# Fitting a minibinder to the ferric uptake regulation protein

The binder covers a surface of the ferric uptake regulation protein made of helices, nearby strands and an acidic loop, where aromatic and aliphatic side chains lie among charged ones. The binder itself is a helical miniprotein of 93 residues.

Target sequence: MEGIKKKLQEEGFKLTPQRQATVAILLEKEDDHLSAEAIYMLVKRKYPDIGLATVYRTLEILTDLNITYRVVFDDGLARYDLKRDESNRFHHHLLCNKCGNIEEIHENLLGEVEKVVEERFHFKVEDHRLTFHGICQKCREGETHAT

Starting binder: SRRRERAERLYRRAREALRRGDEDGFAFAVYDYAYIFEDDDELIDRIFELFLSNEGRVPVDRVIVERLIRVAKRRGRRSAGTLARLERLLRRA

A model of the two together, with the target as the first chain:
Amino acid sequence: MEGIKKKLQEEGFKLTPQRQATVAILLEKEDDHLSAEAIYMLVKRKYPDIGLATVYRTLEILTDLNITYRVVFDDGLARYDLKRDESNRFHHHLLCNKCGNIEEIHENLLGEVEKVVEERFHFKVEDHRLTFHGICQKCREGETHAT
Amino acid sequence: SRRRERAERLYRRAREALRRGDEDGFAFAVYDYAYIFEDDDELIDRIFELFLSNEGRVPVDRVIVERLIRVAKRRGRRSAGTLARLERLLRRA
């Protein structure tokens, strides 16, 4: 929270109570892959007078500053997650094509690929993203046991 | 395609929100659609038509009109008429 507040203030973004509540929801529900509508509904419980403009403008600023990232899933909804910028600089996802569930992988699956890129192309890798589309364990087990 | 299926789902969500008078639902669907599919001329034309053909039926937040204007500006001459209409809406809000 404080690191995010500092970065937003440095960029000239005013942190009203409603905007702070929007950021707090993202922190509390980290890894929940919330849509803008879900965020709005959660903030509205604390601040009933909050408008869509506050939520969207906050999400736009966070995304423009690379504090959050936006992922689009098969249901068509945009989802927002905090970008991890400490020692964990990658966000790899498993998207189940059957149930739509999204699982975050908290390890760098592309570490060796990064080394190849840096060595062969003389390019400093600062970030990467990877999404696998497939069938999750729950759905695979359901199919097996159903026969 | 999956991209077209996502667009169709979101478009239907916007249309259903209009039918119900659901201001927030319409705003969320239009905003997400315009952002996600801004690089597809056919899909963007579709959401512009839906929005502009139904202006006045549902009060729409200024932030949605501003998003649509950004998309129209990026398309240049292809969206010049649409941009002019959106800018008139923004001035009235």

All structures and binding effects here are computed rather than measured, so they may be mistaken. Each mutant carries edits to the binder and is compared with the baseline, the best design so far, from which it is made.

## The acidic loop and neighbouring strands

Problem. Do Arg13→Thr and Arg62→Lys together reduce the binder's affinity for the target?

Solution. Yes, predicted affinity decreases. In helix 1, the binder's Arg13 rests against target Leu77, while Arg62 in helix 4 has no lasting partner. The mutant cannot be placed reliably, so its contacts are unknown and neither edit can be singled out. The starting design remains the baseline.

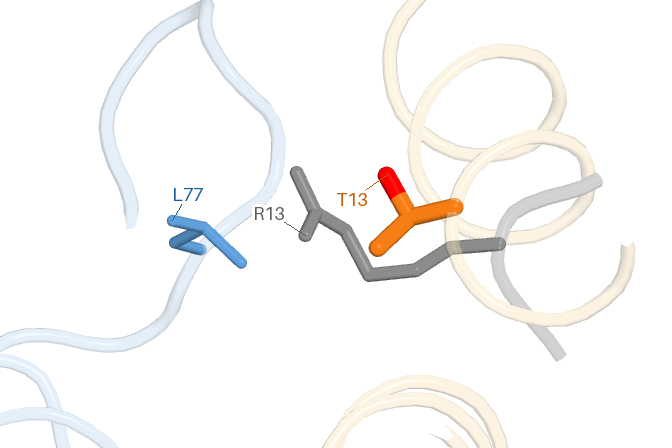
Arg13→Thr beside target Leu77, with the old side chain gray, the new one orange and the target residue blue. These views use one predicted model apiece and draw its polar contacts as dashes; only those that persist from model to model count as bonds in the text.

Problem. Would you say that Arg2→Ile with Arg6→Tyr raises binding?

Solution. It doesn't; the pair lowers modelled binding and is dropped. In helix 1, binder Arg2 only grazes the target, but Arg6 lies against target Gly76 and forms a salt bridge with Asp74. Removing positive charge beside an acidic loop may be the cost, though the mutant's placement is too uncertain to tell.

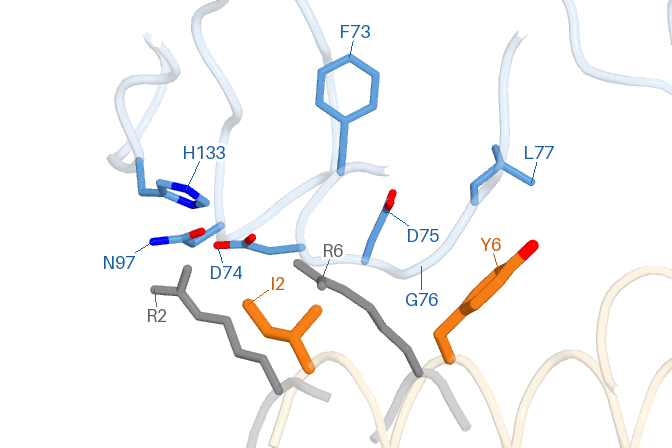
Arg6→Tyr and Arg2→Ile, with target Phe73 through Leu77, Asn97 and His133.

Problem. What is the expected binding outcome of Ile36→Asp relative to the baseline?

Solution. Likely improved. In helix 2, the binder's Ile36 touches target Val72, whereas aspartate makes a salt bridge with target Arg70. Charge pairing apparently suits this spot better than a hydrophobic contact, even though binder Tyr35 loses its hydrogen bond to that arginine. Binder Arg6 also shifts, leaving target Asp74 for Val72 and the Gly76 backbone. Asp36 joins the baseline.

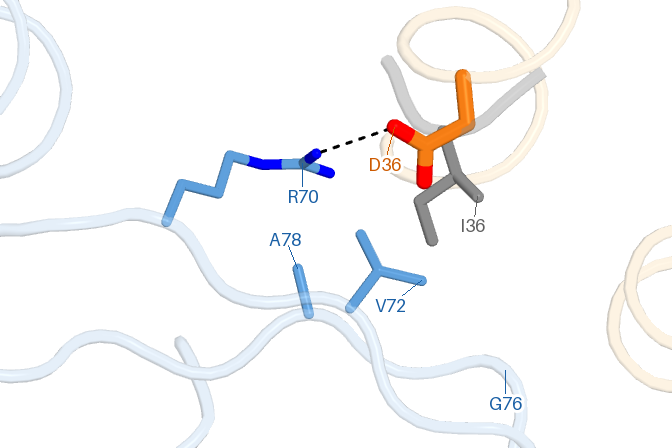
Ile36→Asp, with target Arg70, Val72, Gly76 and Ala78.

## The helical face, the loop and the surface around target Arg70

Problem. Evaluate Arg2→Lys with Phe28→Ile: better binder, worse binder, or equivalent?

Solution. A worse binder, by prediction. The binder's Phe28, in helix 2, nestles among target Ala36, Glu37, Tyr40, Leu52 and Tyr56; the smaller isoleucine misses Ala36 and Tyr40. Lysine at position 2 keeps the charge but loses arginine's links to target Asp74 and His133. Either loss could matter, and neither edit is kept.

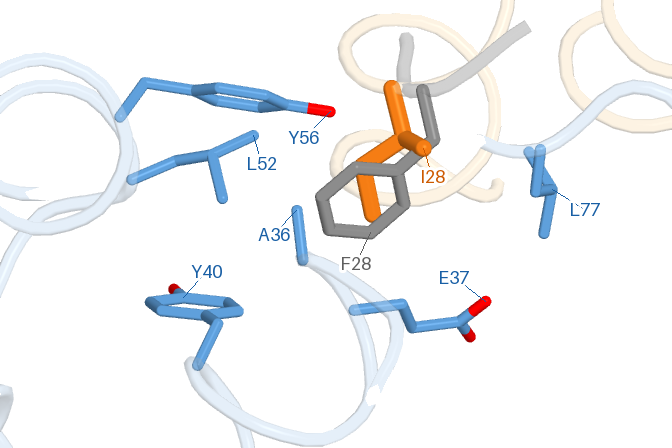
Phe28→Ile among target Ala36, Glu37, Tyr40, Leu52, Tyr56 and Leu77.

Problem. Does the Arg6→Ile mutant bind more tightly than the baseline does?

Solution. No, it is predicted to bind less tightly. Binder Arg6 hydrogen-bonds to the backbone of target Phe73 and Gly76. Isoleucine still touches the loop, at Asp74 and Gly76, but its side chain cannot donate hydrogen bonds, which probably explains the decline. Arg6 stays.

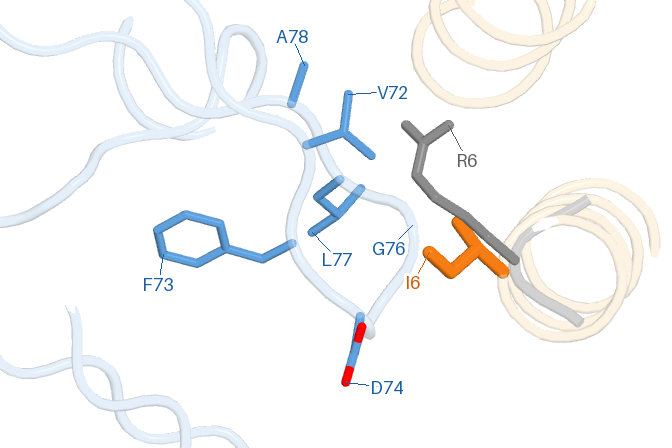
Arg6→Ile beside target Val72, Phe73, Asp74 and Gly76.

Problem. Could Asp32→Glu boost binding to the target?

Solution. No, computed binding stays about level. From helix 2, either acid forms a salt bridge with target Arg70. The longer glutamate exchanges a hydrogen bond to the target's Ala78 backbone for one to Tyr56, apparently a fairly even trade. The baseline keeps Asp32.

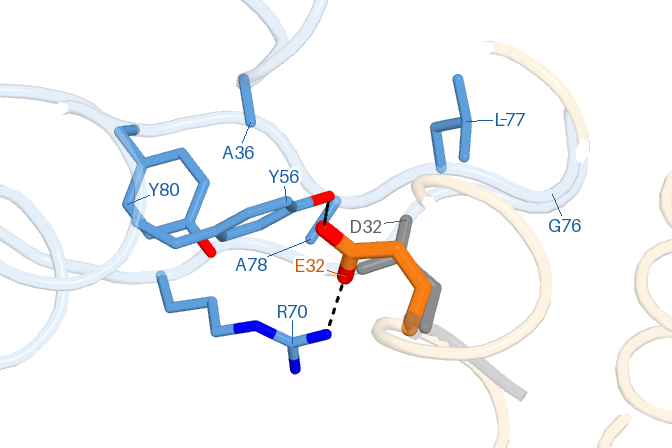
Asp32→Glu, with target residues including Tyr56, Arg70 and Ala78.

Problem. Do Arg9→Asn and Ala27→Gly together reduce affinity?

Solution. No, predicted affinity increases greatly, and both edits are carried forward. In helix 1, binder Arg9 bonds to the backbone of target Asp74; the shorter asparagine sits against Asp75 instead. Position 27, in helix 2, only skims the target before and after. Elsewhere, binder Asp24 gains a hydrogen bond to target Tyr40 and contact with Leu52, and binder Asp61 meets target Ala53. Losing alanine's methyl group may let helix 2 settle better, but this mutant cannot separate the edits.

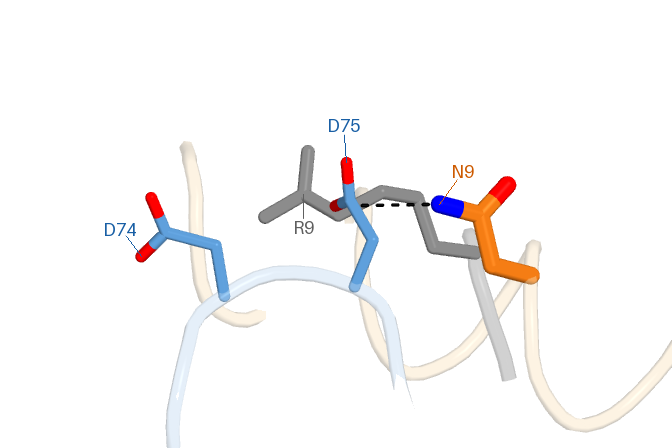
Arg9→Asn beside target Asp74 and Asp75.

Problem. Does combining Arg6→Ile with Asp32→Glu raise binding?

Solution. It doesn't; it lowers modelled binding sharply. Binder Ile6 retains contact with target Val72 but gives up Asp75 and the Gly76 backbone bond. Binder Glu32 keeps target Arg70 and gains Tyr56 while losing Leu77 and Ala78. The earlier single edits make Ile6 the likelier cause, although they come from a different baseline. Both edits are discarded.

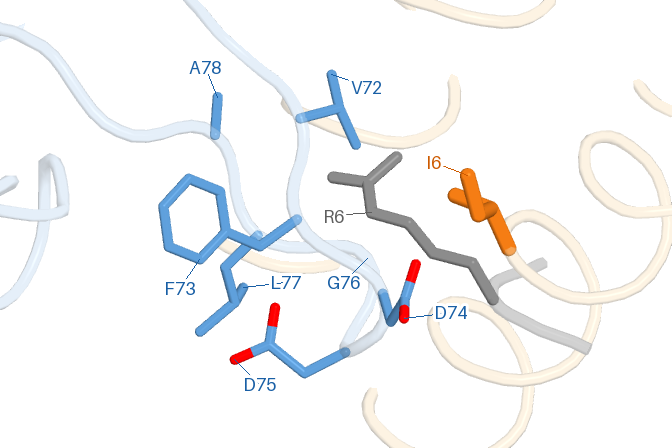
Arg6→Ile against the target stretch from Val72 to Ala78.

Problem. How is Asn9→Arg with Asp32→Glu expected to compare with the baseline?

Solution. Binding is likely impaired, so the baseline stands. Binder Asn9 rests on target Asp75, whereas the restored arginine only brushes the loop. Binder Glu32 preserves aspartate's contacts and adds a hydrogen bond to target Tyr56. Since Asp32→Glu alone is roughly neutral on an earlier baseline, the reasonable inference is that position 9 prefers asparagine.

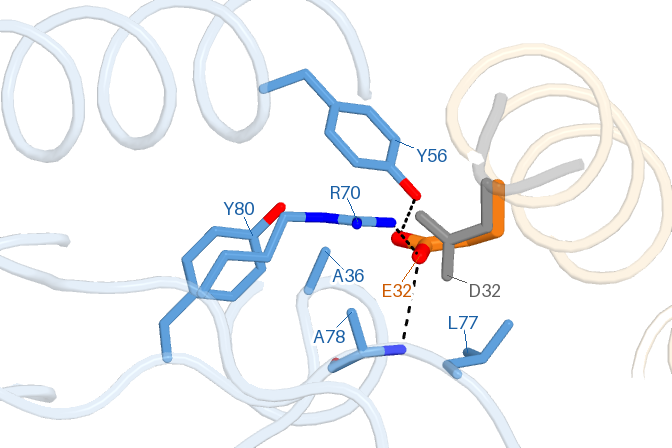
Asp32→Glu near target Tyr56, Arg70, Leu77 and Ala78.

Problem. Do Arg6→Ile and Arg62→Glu give a better, worse or equivalent binder?

Solution. A far worse binder in the prediction. Binder Glu62 forms a salt bridge with target Arg57, where arginine has no stable partner, but Ile6 loses the bond to the target's Gly76 backbone and scarcely reaches the loop. Whatever the new charge pair contributes, it does not appear to cover the losses. The mutant is set aside.

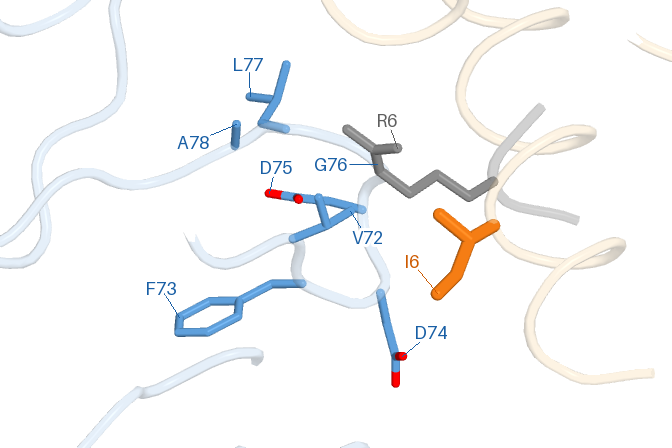
Arg6→Ile, with target residues including Val72, Asp75 and Gly76.

## The aromatic face of binder helix 2

Problem. Does the mutant carrying Asn9→Glu and Phe28→Asn bind more tightly than the baseline?

Solution. No, it is modelled to bind far less tightly and is not kept. With no dependable structure for the mutant, the reasoning rests on the old contacts. Binder Glu9 would bring negative charge beside target Asp75, and the small, polar Asn28 would replace a ring lying against target Tyr40, Leu52, Tyr56 and Leu77. Both are plausible liabilities.

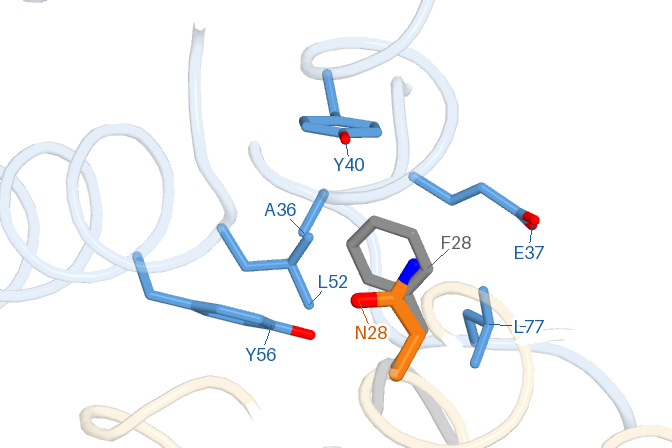
Phe28→Asn, with the mutant laid onto the earlier design's pose, among target Tyr40, Leu52, Tyr56 and Leu77.

Problem. Could Phe28→Tyr with Tyr35→Phe boost binding?

Solution. No, the pair is expected to reduce binding severely. One edit adds a hydroxyl to the binder's closely surrounded ring at 28; the other removes one from the ring at 35, which leans on target Arg70. The added hydroxyl may be hard to accommodate, but the mutant has no trustworthy placement to confirm that. Both original rings stay.

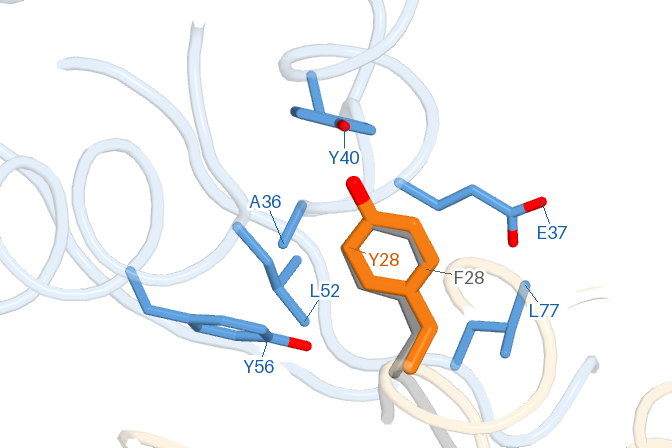
Phe28→Tyr among target Ala36, Glu37, Tyr40, Leu52, Tyr56 and Leu77.

## From the acidic loop across to binder helix 4

Problem. Do Arg6→Ile and Val63→Ala reduce affinity for the target?

Solution. Yes, computed affinity falls steeply. Binder Ile6 again lacks arginine's hold on the loop. In helix 4, Val63 covers target Leu52, Ala53 and Tyr56, while alanine reaches only Ala53. Separate parts of the interface seem to loosen together, and the baseline is unchanged.

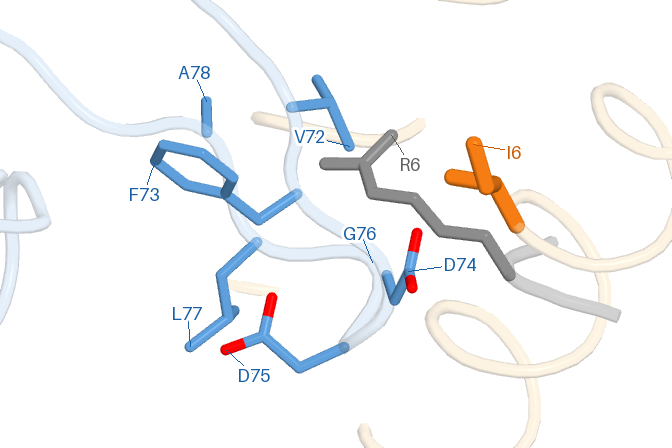
Arg6→Ile alongside target Val72 through Ala78.

Problem. Would Arg6→Ile with Tyr35→Lys raise binding?

Solution. It wouldn't; predicted binding is much lower. Binder Ile6 touches target Asp74 but makes no bond to Gly76. Binder Lys35 still lies against target Arg70, now placing one positive side chain by another, which may add a penalty. Neither edit is retained.

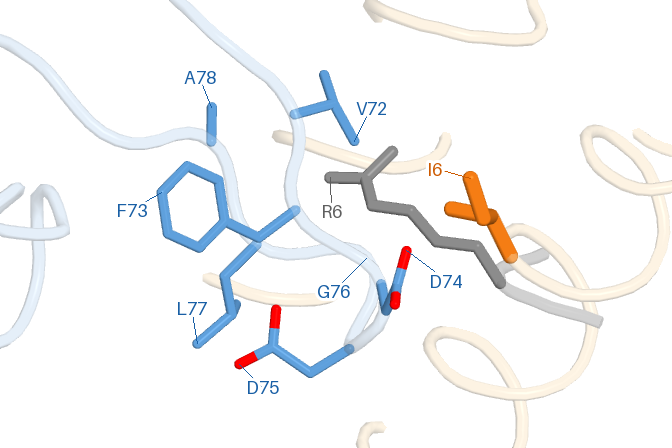
Arg6→Ile, with target Val72, Asp74, Gly76 and their neighbours.

Problem. What outcome is expected for Arg6→Ile alone, relative to the present baseline?

Solution. Binding is likely much impaired. Binder Arg6 contacts target Val72 and Asp75 and bonds to the Gly76 backbone; with isoleucine, no convincing bound arrangement emerges. Arginine thus seems valuable despite sitting near the like charge of target Arg70, and it stays. This edit could by itself account for the large declines in the pairs containing it, so those mutants say little about their other edits.

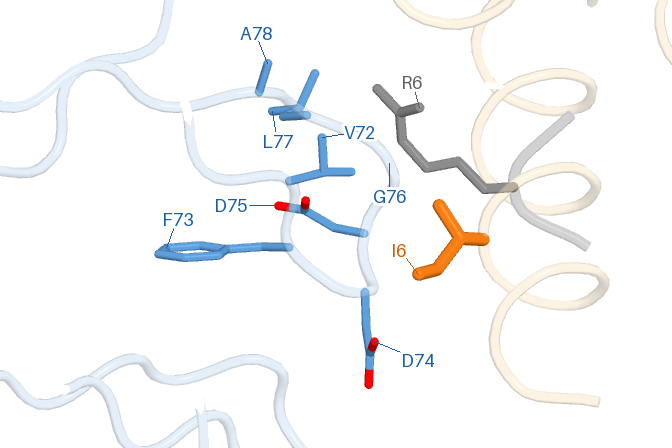
Arg6→Ile next to target Val72 and the loop from Phe73 to Ala78.

Problem. Evaluate Leu18→Ile with Arg62→Glu: better, worse, or equivalent?

Solution. A better binder, as modelled, and both edits enter the baseline. Position 18, in helix 1, makes no persistent target contact with either side chain. Binder Glu62 replaces an unpartnered arginine and again pairs with target Arg57, while binder Asn9 gains a hydrogen bond to the target's Asp75 backbone. The charge reversal is the likelier source of the gain, though an indirect effect of Ile18 cannot be excluded.

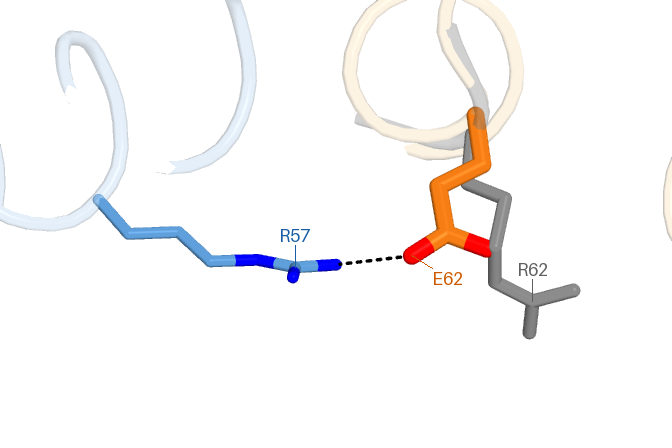
Arg62→Glu beside target Arg57.

Problem. Does the mutant with Ala29→Thr and Ile64→Arg bind more tightly than the baseline?

Solution. No, far less tightly, according to the prediction. In helix 4, binder Ile64 sits against target Leu52 and Tyr56; arginine keeps only Leu52 and brings charge to a hydrophobic patch. Position 29, in helix 2, hardly meets target Leu77 either way, but binder Phe28 loses its contact with that leucine. Arg64 is the more obvious suspect, although Thr29 may contribute. Both are dropped.

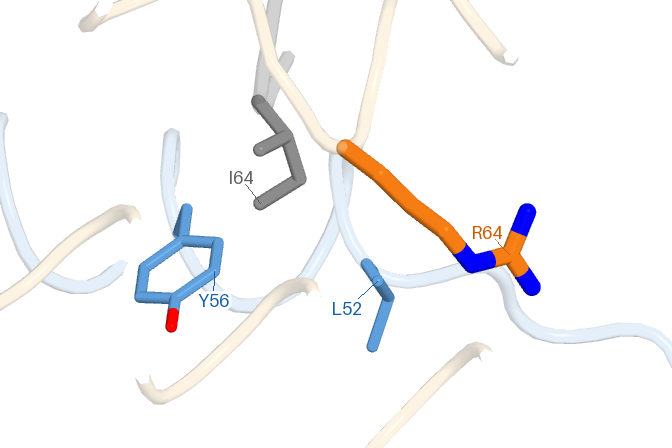
Ile64→Arg beside target Leu52 and Tyr56.

## The whole interface

The best design carries Arg9→Asn, Leu18→Ile, Ala27→Gly, Ile36→Asp and Arg62→Glu. It is predicted to bind far better than the starting design, with a confidently modelled interface.

Final binder: SRRRERAENLYRRAREAIRRGDEDGFGFAVYDYAYDFEDDDELIDRIFELFLSNEGRVPVDEVIVERLIRVAKRRGRRSAGTLARLERLLRRA

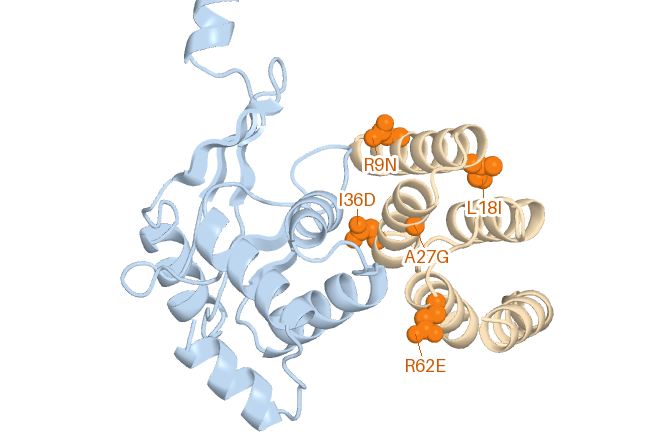
The final complex, with the target pale blue, the binder pale orange and side chains that differ from the start as orange spheres.

On the target's helical face, the predictions favor hydrophobic cover for Leu52 and Tyr56, supplied by binder Phe28, Val63 and Ile64. Mutants that shrink these side chains or make them more polar all fare worse, although each carries a second edit. Nearby, glycine at binder position 27 is favored in combination with Asn9.

Around that patch, the predictions favor acids facing the target's arginines: binder Asp32 and Asp36 for Arg70, and Glu62, alongside the unedited Glu66, for Arg57. Glutamate at 32 offers no evident advantage. Binder Asp24 and Tyr31 add hydrogen bonds to target Tyr40 and Glu60, respectively, though no edit tests them.

At the acidic loop, the predictions favor side chains that can hydrogen-bond to the target's backbone, namely binder Arg6 and Asn9. The clearest edit to avoid is Arg6→Ile, which lowers predicted binding on its own and may conceal a useful edit made alongside it.